Substitutions in an antibody Fv against a bacterial DUF4314 domain-containing protein

Target, the DUF4314 domain-containing protein: MNEWERLHQQAKRYQTEYPPGTRIMLLSTGRDPNPVEDQTRGTVKVVDDIGTLHCSFDNGRSLGVVPGEDSFRKLTEEELAEEQESGMTEDQGPVMGM

Starting Fv, with heavy chain (HC) and light chain (LC) each numbered sequentially: VH: EVQLVESGGGLIQPGGSLRLSCAASGLSSPGFLASWVRQAPGKGLEWVSVINSAGNTGYADSVKGRFTISRDNSKNTLYLQMNSLRAEDTAVYYCARRLAFFESWGQGTLVTVSS VL: DIQMTQSPSSLSASVGDRVTITCQASQDIDDDLNWYQQKPGKAPKLLIYDAKKLQTGVPSRFSGSGSGTDFTFTISSLQPEDIATYYCQQVKSVPWTFGQGTRLEIK

The two are predicted to dock like this:
Amino acid sequence: MNEWERLHQQAKRYQTEYPPGTRIMLLSTGRDPNPVEDQTRGTVKVVDDIGTLHCSFDNGRSLGVVPGEDSFRKLTEEELAEEQESGMTEDQGPVMGM
Amino acid sequence: EVQLVESGGGLIQPGGSLRLSCAASGLSSPGFLASWVRQAPGKGLEWVSVINSAGNTGYADSVKGRFTISRDNSKNTLYLQMNSLRAEDTAVYYCARRLAFFESWGQGTLVTVSS
Amino acid sequence: DIQMTQSPSSLSASVGDRVTITCQASQDIDDDLNWYQQKPGKAPKLLIYDAKKLQTGVPSRFSGSGSGTDFTFTISSLQPEDIATYYCQQVKSVPWTFGQGTRLEIK
Repeated sequence: MNEWERLHQQAKRYQTEYPPGTRIMLLSTGRDPNPVEDQTRGTVKVVDDIGTLHCSFDNGRSLGVVPGEDSFRKLTEEELAEEQESGMTEDQGPVMGM
Repeated sequence: EVQLVESGGGLIQPGGSLRLSCAASGLSSPGFLASWVRQAPGKGLEWVSVINSAGNTGYADSVKGRFTISRDNSKNTLYLQMNSLRAEDTAVYYCARRLAFFESWGQGTLVTVSS
Repeated sequence: DIQMTQSPSSLSASVGDRVTITCQASQDIDDDLNWYQQKPGKAPKLLIYDAKKLQTGVPSRFSGSGSGTDFTFTISSLQPEDIATYYCQQVKSVPWTFGQGTRLEIK
């Protein structure tokens, strides 16, 4: 398989795995051995023709993330649930002290 | 939404050269797959060339060695350098751009190769 | 090189009819097949990619099926604006190749 075909298949695979809207956490840009803290969450905007994830991060940066070269992960189910709850308070529910 | 406009077509004698351009306008887009497709008068579509955002290229056998695809990302422009033109290269030349799940086409530029 | 054979070459149908066009690849191309519509005097338009996925904005009366070497394109209920020539294209392997086209007319 030549490089053209390899990159094409990689892009198709990653486009399926990281659809637009996928929430991720950037841990490292591949040049820094120390993990980046949780505040560097972002959203996949698109996976391009060679498999690069073009992301908008919550700190205002836009960055291309390369699976296998950069360190990142998808948000966990718990983290996604936490983000969905961010505008809610226990005072609005029927039960206090949950 | 991307709009593509081809230019550089015209009448040329056999053996001549032309450079086609494909300018994109509209929203900025991350890396894309770009191609040239041609259609001779009254005929079907023929793929000509492709370039990816890493710079890898491919060519139809009928044009290999004579045509060169390239891109200038700073100008958001795709090129097709056509050398050693033949009568068989007479066609409307379309550029196309694919970003993951959406493909846009220009309206074409006519190249006529005739004595 | 991979050859793409389209059938039929031309076709006449009535509004409301189900239309089927087939495409056969000379080698296994997995699902790396596009379907295009081209109206007279216009650029081609991608309708279906990866054999069966509709591009955004394409009406649901268009569909595609198949994998490997045998592919089918279907219009479930033909509309007057569907008068066009339809092409399949394999994008598995460079050089990419189109089928010869199917010209669709309304009776």

All structures and binding outcomes here are computed predictions, and none has been measured.

The first design, HC p.Gly31Leu + p.Ser53Arg in CDR-H1 and CDR-H2, is predicted to bind worse than the starting baseline. HC Arg53 forms a salt bridge to target Asp48 and keeps the backbone hydrogen bond to target Asp49, but loses the serine's additional hydrogen bond there. HC Leu31 gives up the glycine's faint contacts, and HC Leu99 leaves target Val46. Either substitution could be responsible.

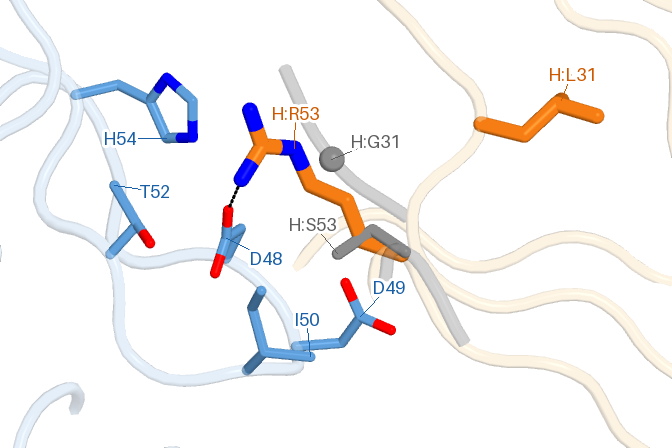
HC p.Gly31Leu + p.Ser53Arg, with old side chains in gray, new ones in orange, and target Asp48, Asp49, Ile50, Thr52 and His54 in blue. These views use one predicted model apiece and draw its polar contacts as dashes; some don't hold up in repeat predictions, and the text doesn't count them.

LC p.Val94Tyr, in CDR-L3, underperforms the baseline in silico. Both the valine and the tyrosine rest against target Trp4, so the contacts do not explain the drop.

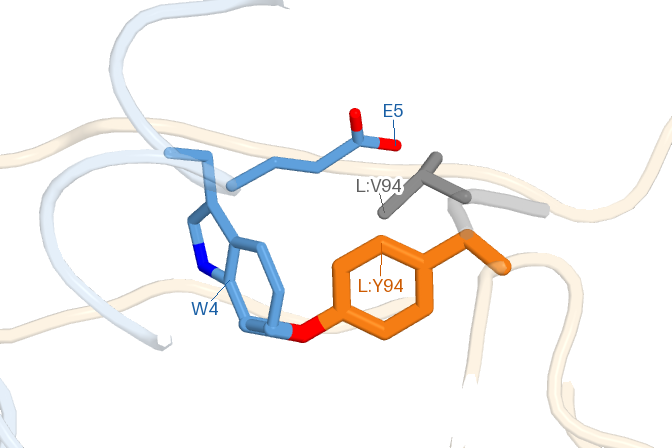
LC p.Val94Tyr beside target Trp4 and Glu5.

With HC p.Thr57Ile in CDR-H2, predicted affinity rises, and this design becomes the baseline. The threonine has no lasting contact with the target, whereas the isoleucine grazes target Trp4. LC Asp32 also gains a hydrogen bond to target His8. A more hydrophobic neighbour may suit the indole ring, although the contact is so light that the benefit could be indirect.

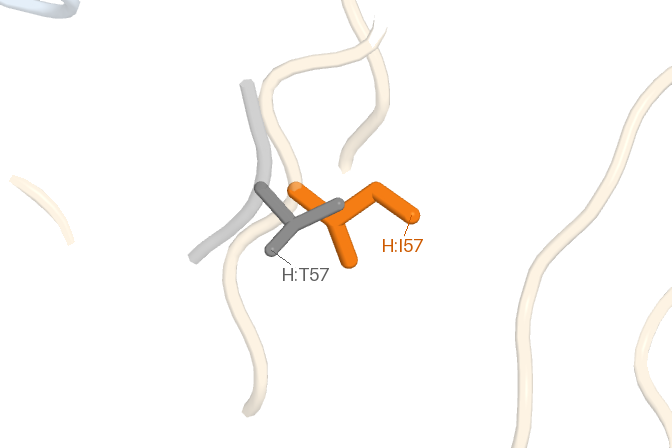
HC p.Thr57Ile, with no target residue near enough to draw.

The CDR-H2 pair HC p.Asn56Trp + p.Ile57Phe is predicted to be deleterious. HC Trp56 keeps the asparagine's contact with target Trp4 and extends to target Glu3, but HC Phe57 does not engage the target. HC Ser53 parts from target Ile50, and the hydrogen bond between LC Asp32 and target His8 disappears. Adjacent aromatic rings may be too bulky for this loop.

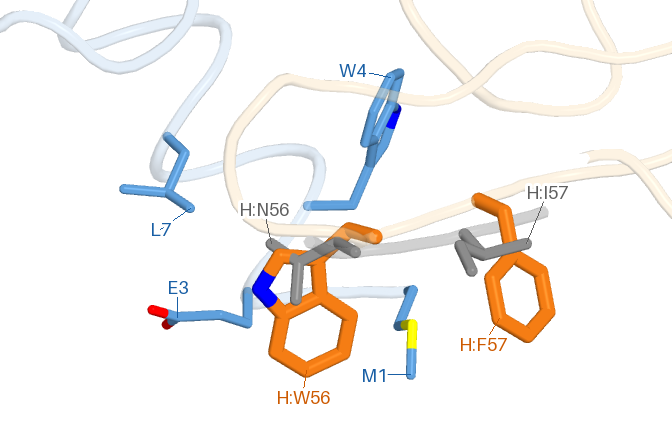
HC p.Asn56Trp + p.Ile57Phe with target Met1, Glu3, Trp4 and Leu7.

HC p.Arg98Lys, in CDR-H3, is predicted to be neutral and is not kept. The positive charge is preserved, and neither side chain makes a persistent contact with the target here.

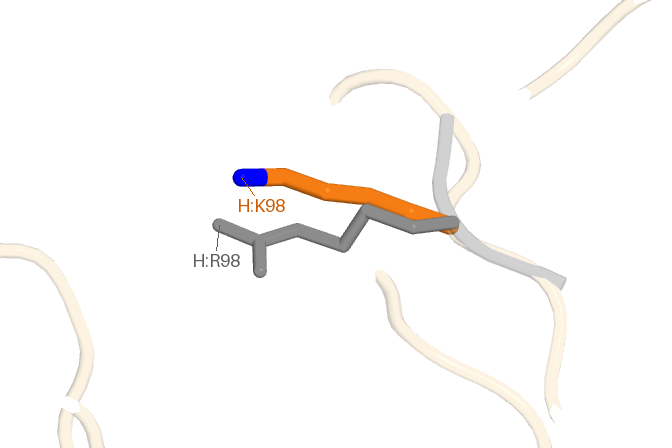
HC p.Arg98Lys, with no target residue within drawing range.

Combining HC p.Gly58Lys + p.Leu99Tyr, in CDR-H2 and CDR-H3, gives a design predicted to bind more weakly. The lysine lies against target Trp4, which the glycine only skims, and the tyrosine takes over the leucine's contact with target Val46. No contact is lost, so the cause is unclear.

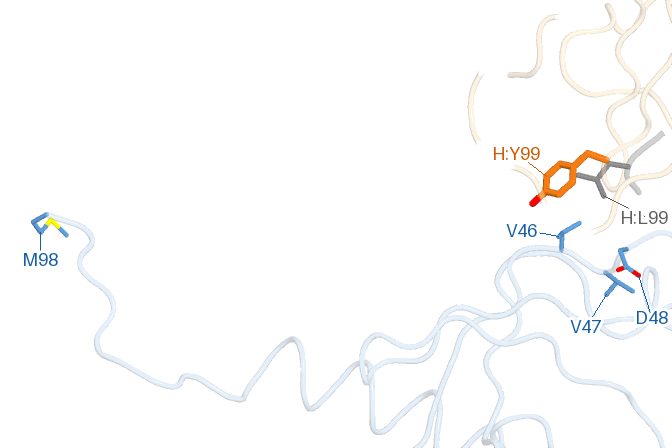
HC p.Leu99Tyr near target Val46, Val47, Asp48 and Met98.

For HC p.Leu33Pro + LC p.Asp50Glu, in CDR-H1 and CDR-L2, predicted affinity falls sharply. HC Leu33 spans target Trp4 and Asp49, but the proline reaches only the aspartate. LC Glu50, despite its unchanged charge, loses the salt bridge to target Lys12. HC Pro30 also leaves target His54, and HC Phe101 trades target Gln15 for target Pro20. Lost hydrophobic cover and a misplaced carboxylate may both contribute.

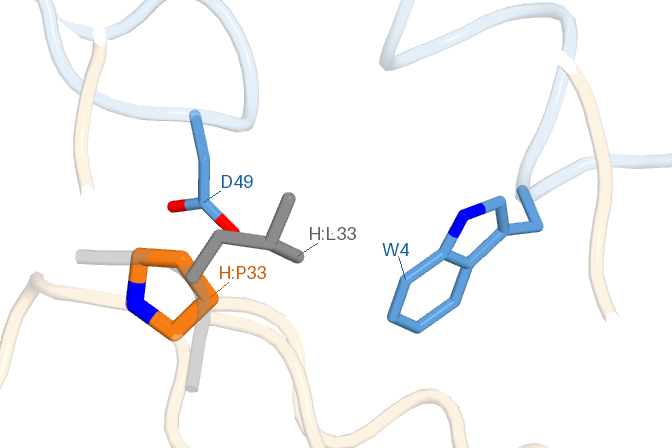
HC p.Leu33Pro with target Trp4 and Asp49.

On its own, HC p.Leu33Arg is predicted to bind far worse than the baseline. The arginine touches target Asp49 without forming a salt bridge and loses target Trp4, while HC Phe101 comes away from target Gln15. This site seems to depend on the leucine's particular fit, even with an acidic residue nearby.

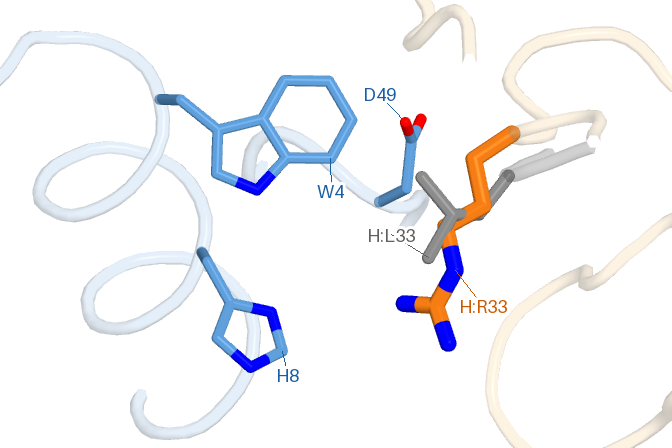
HC p.Leu33Arg among target Trp4, His8 and Asp49.

HC p.Leu27Ile, in CDR-H1, leaves predicted affinity about level, and the baseline stands. Neither isomer has a stable contact with the target, which probably explains the indifference.

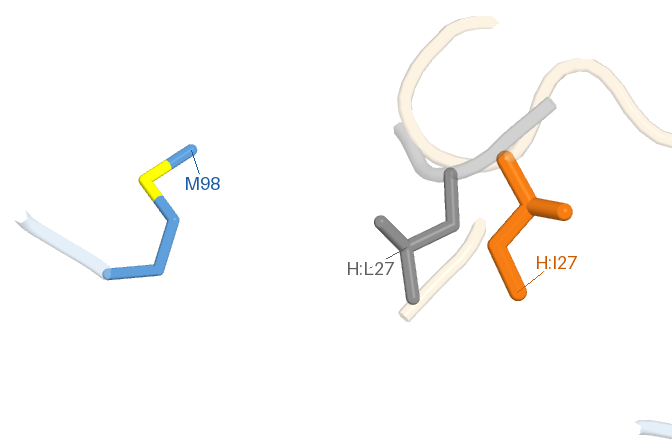
HC p.Leu27Ile shown with target Met98.

The design HC p.Gly31Arg + LC p.Asp32Asn, in CDR-H1 and CDR-L1, underperforms in silico. Where the glycine makes only glancing contacts, the arginine forms a salt bridge to target Asp48, hydrogen-bonds to target Thr52 and leans on target His54. LC Val91 also settles against target His8. However, LC Asn32 loses the hydrogen bond to that histidine and turns the salt bridge with target Lys12 into a hydrogen bond. The lost charge pairing may outweigh the gains, though the substitutions are not tested separately.

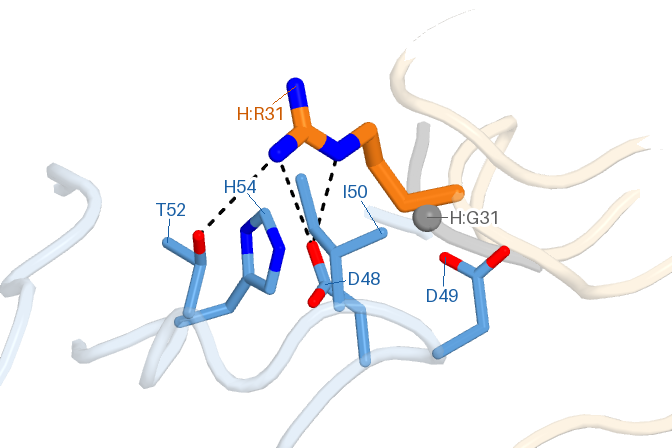
HC p.Gly31Arg with target Asp48, Asp49, Ile50, Thr52 and His54.

HC p.Ser29Ile + LC p.Val94Trp, in CDR-H1 and CDR-L3, is predicted to be neutral and is set aside. Unlike the serine, the isoleucine reaches target His54. LC Trp94 retains the valine's contact with target Trp4, but HC Leu33 and HC Val50 lose theirs, and HC Ala100 replaces HC Phe101 at target Gln15. Gains and losses may cancel, and losing the contact between HC Leu33 and target Trp4 is evidently not always costly overall.

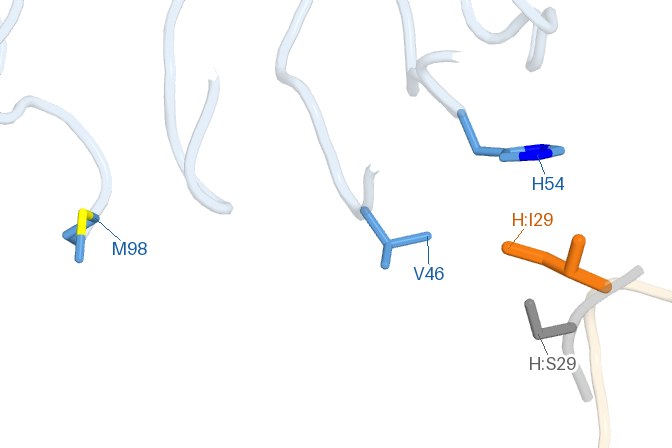
HC p.Ser29Ile near target Val46, His54 and Met98.

With HC p.Gly58Tyr in CDR-H2, predicted binding is essentially unchanged, so the glycine stays. The tyrosine makes fuller contact with target Trp4, and LC Asp32 presses against target His8, but this extra packing brings no apparent advantage.

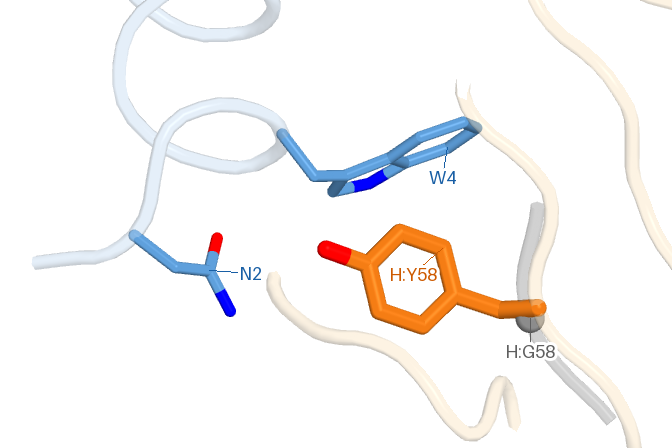
HC p.Gly58Tyr beside target Asn2 and Trp4.

HC p.Asn56Leu + LC p.Val91Ile, in CDR-H2 and CDR-L3, is predicted to bind more tightly, and both substitutions join HC Ile57 in the baseline. The leucine covers target Glu3 and Trp4, where the asparagine meets only the tryptophan. The isoleucine, one carbon larger than valine, turns a marginal touch on target His8 into packing. LC Asp32 also nestles against that histidine while losing its hydrogen bond to target Gln9. A closer aliphatic fit along the target helix is a plausible cause, but neither substitution can be credited alone.

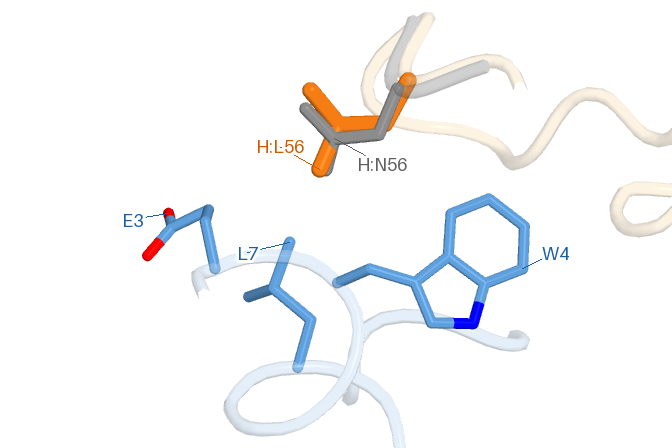
HC p.Asn56Leu with target Glu3, Trp4 and Leu7.

Against this baseline, HC p.Leu56Phe + LC p.Asp50Asn is predicted to be deleterious. The phenylalanine stays on target Trp4 but loses target Glu3. The uncharged LC Asn50 only brushes target Lys12, with no salt bridge, although LC Asp32 regains its hydrogen bond to target Gln9. The result is consistent with a preference for leucine at HC 56, aspartate at LC 50, or both.

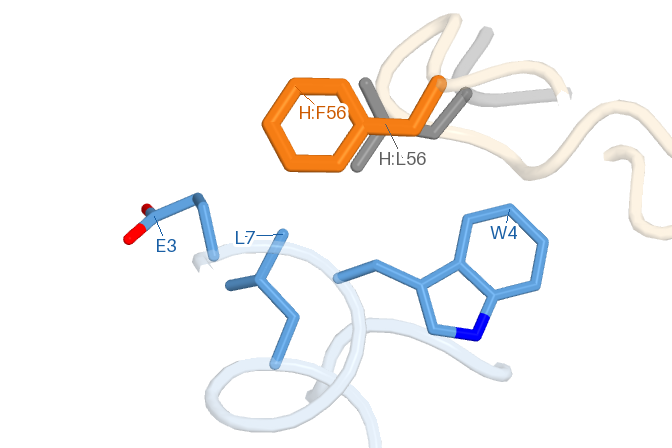
HC p.Leu56Phe with target Glu3, Trp4 and Leu7.

Predicted affinity for HC p.Leu33Ile + p.Leu56Pro falls steeply. The isoleucine preserves contact with target Trp4 and Asp49, but the proline abandons target Glu3 and Trp4. Nearby, HC Ser53 loses its hydrogen bonds to target Asp49 and its contact with target Ile50. Proline's constrained backbone may distort CDR-H2, though a cost from the differently branched HC Ile33 cannot be excluded.

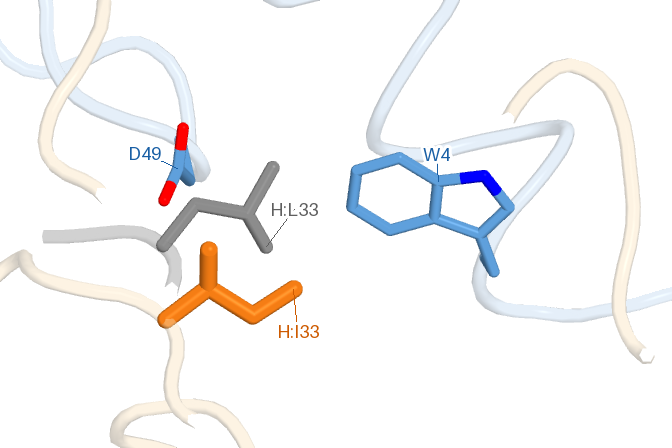
HC p.Leu33Ile with target Trp4 and Asp49.

HC p.Ser53Pro + p.Arg98Lys roughly matches the baseline in silico and is not adopted. The proline remains against target Ile50 but gives up the serine's hydrogen bonds to target Asp49. That aspartate instead forms a salt bridge with HC Lys98, which the baseline arginine does not make, and a backbone hydrogen bond with HC Ala100. CDR-H3 may be compensating for CDR-H2.

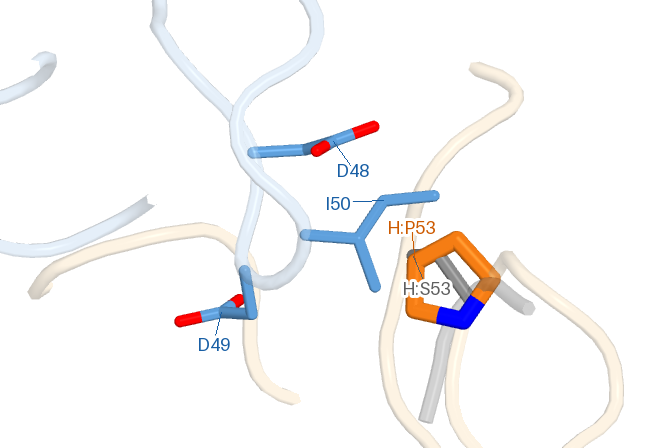
HC p.Ser53Pro near target Asp48, Asp49 and Ile50.

HC p.Asn52Ile, in CDR-H2, is predicted to bind more weakly. The asparagine touches target Trp4 and Ile50, whereas the isoleucine keeps only the tryptophan, and the Fv sits differently on the target. HC Val50 leaves target Trp4, and HC Ser53 stops hydrogen-bonding to target Asp49. That aspartate gains a salt bridge from HC Arg98 and a backbone hydrogen bond from HC Ala100, apparently too little to offset the losses.

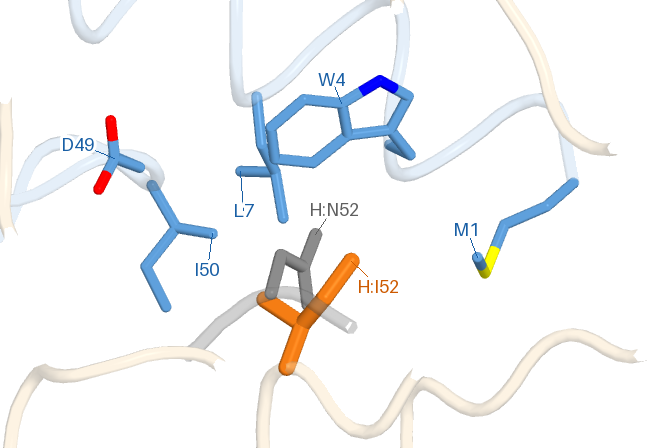
HC p.Asn52Ile with target Met1, Trp4, Leu7, Asp49 and Ile50.

The best design overall carries HC p.Asn56Leu + HC p.Thr57Ile + LC p.Val91Ile. It outperforms the starting Fv in silico, and its interface is modelled with moderate confidence.

Final sequence: VH: EVQLVESGGGLIQPGGSLRLSCAASGLSSPGFLASWVRQAPGKGLEWVSVINSAGLIGYADSVKGRFTISRDNSKNTLYLQMNSLRAEDTAVYYCARRLAFFESWGQGTLVTVSS VL: DIQMTQSPSSLSASVGDRVTITCQASQDIDDDLNWYQQKPGKAPKLLIYDAKKLQTGVPSRFSGSGSGTDFTFTISSLQPEDIATYYCQQIKSVPWTFGQGTRLEIK

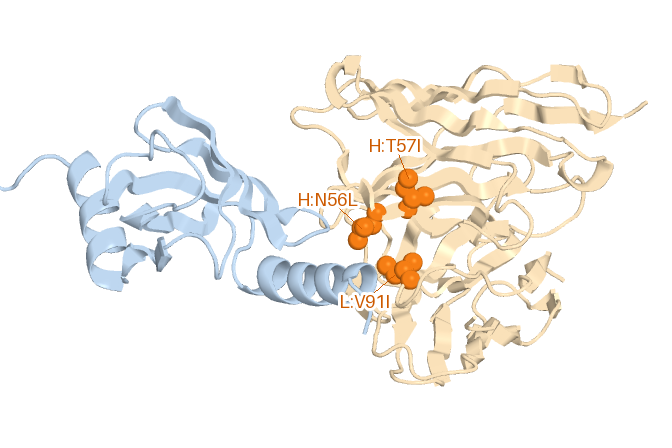
The whole final complex, with the target in pale blue, the binder in pale orange and the side chains that differ from the start as orange spheres.

The predictions favor a binder that surrounds the target's helical Trp4 and His8 with mostly aliphatic side chains of moderate size. HC Leu33, HC Val50, HC Leu56 and LC Val94 meet the tryptophan, with isoleucine preferred over threonine at nearby HC 57, and LC Ile91 meets the histidine. Further along, target Lys12 pairs with the short acidic side chains of LC Asp31, Asp32 and Asp50, while LC Ser93 hydrogen-bonds to target Glu5.

At the target's Asp49 and Ile50 loop, the models favor the compact HC Asn52, Ser53 and Ala54, with the serine supplying hydrogen bonds to the aspartate. Hydrophobic HC Leu99 and Phe101 cover target Val46 and Gln15, respectively.

The predictions argue against replacing HC Leu33, since every design that does so fares far worse, although only arginine is tested alone. They also disfavor isoleucine at HC 52 and tyrosine at LC 94. Paired substitutions suggest, less firmly, avoiding large residues at HC 31, aromatics or proline at HC 56, and changes to LC Asp32 or Asp50. Added contacts alone do not reliably raise predicted affinity, particularly when existing ones are lost in exchange.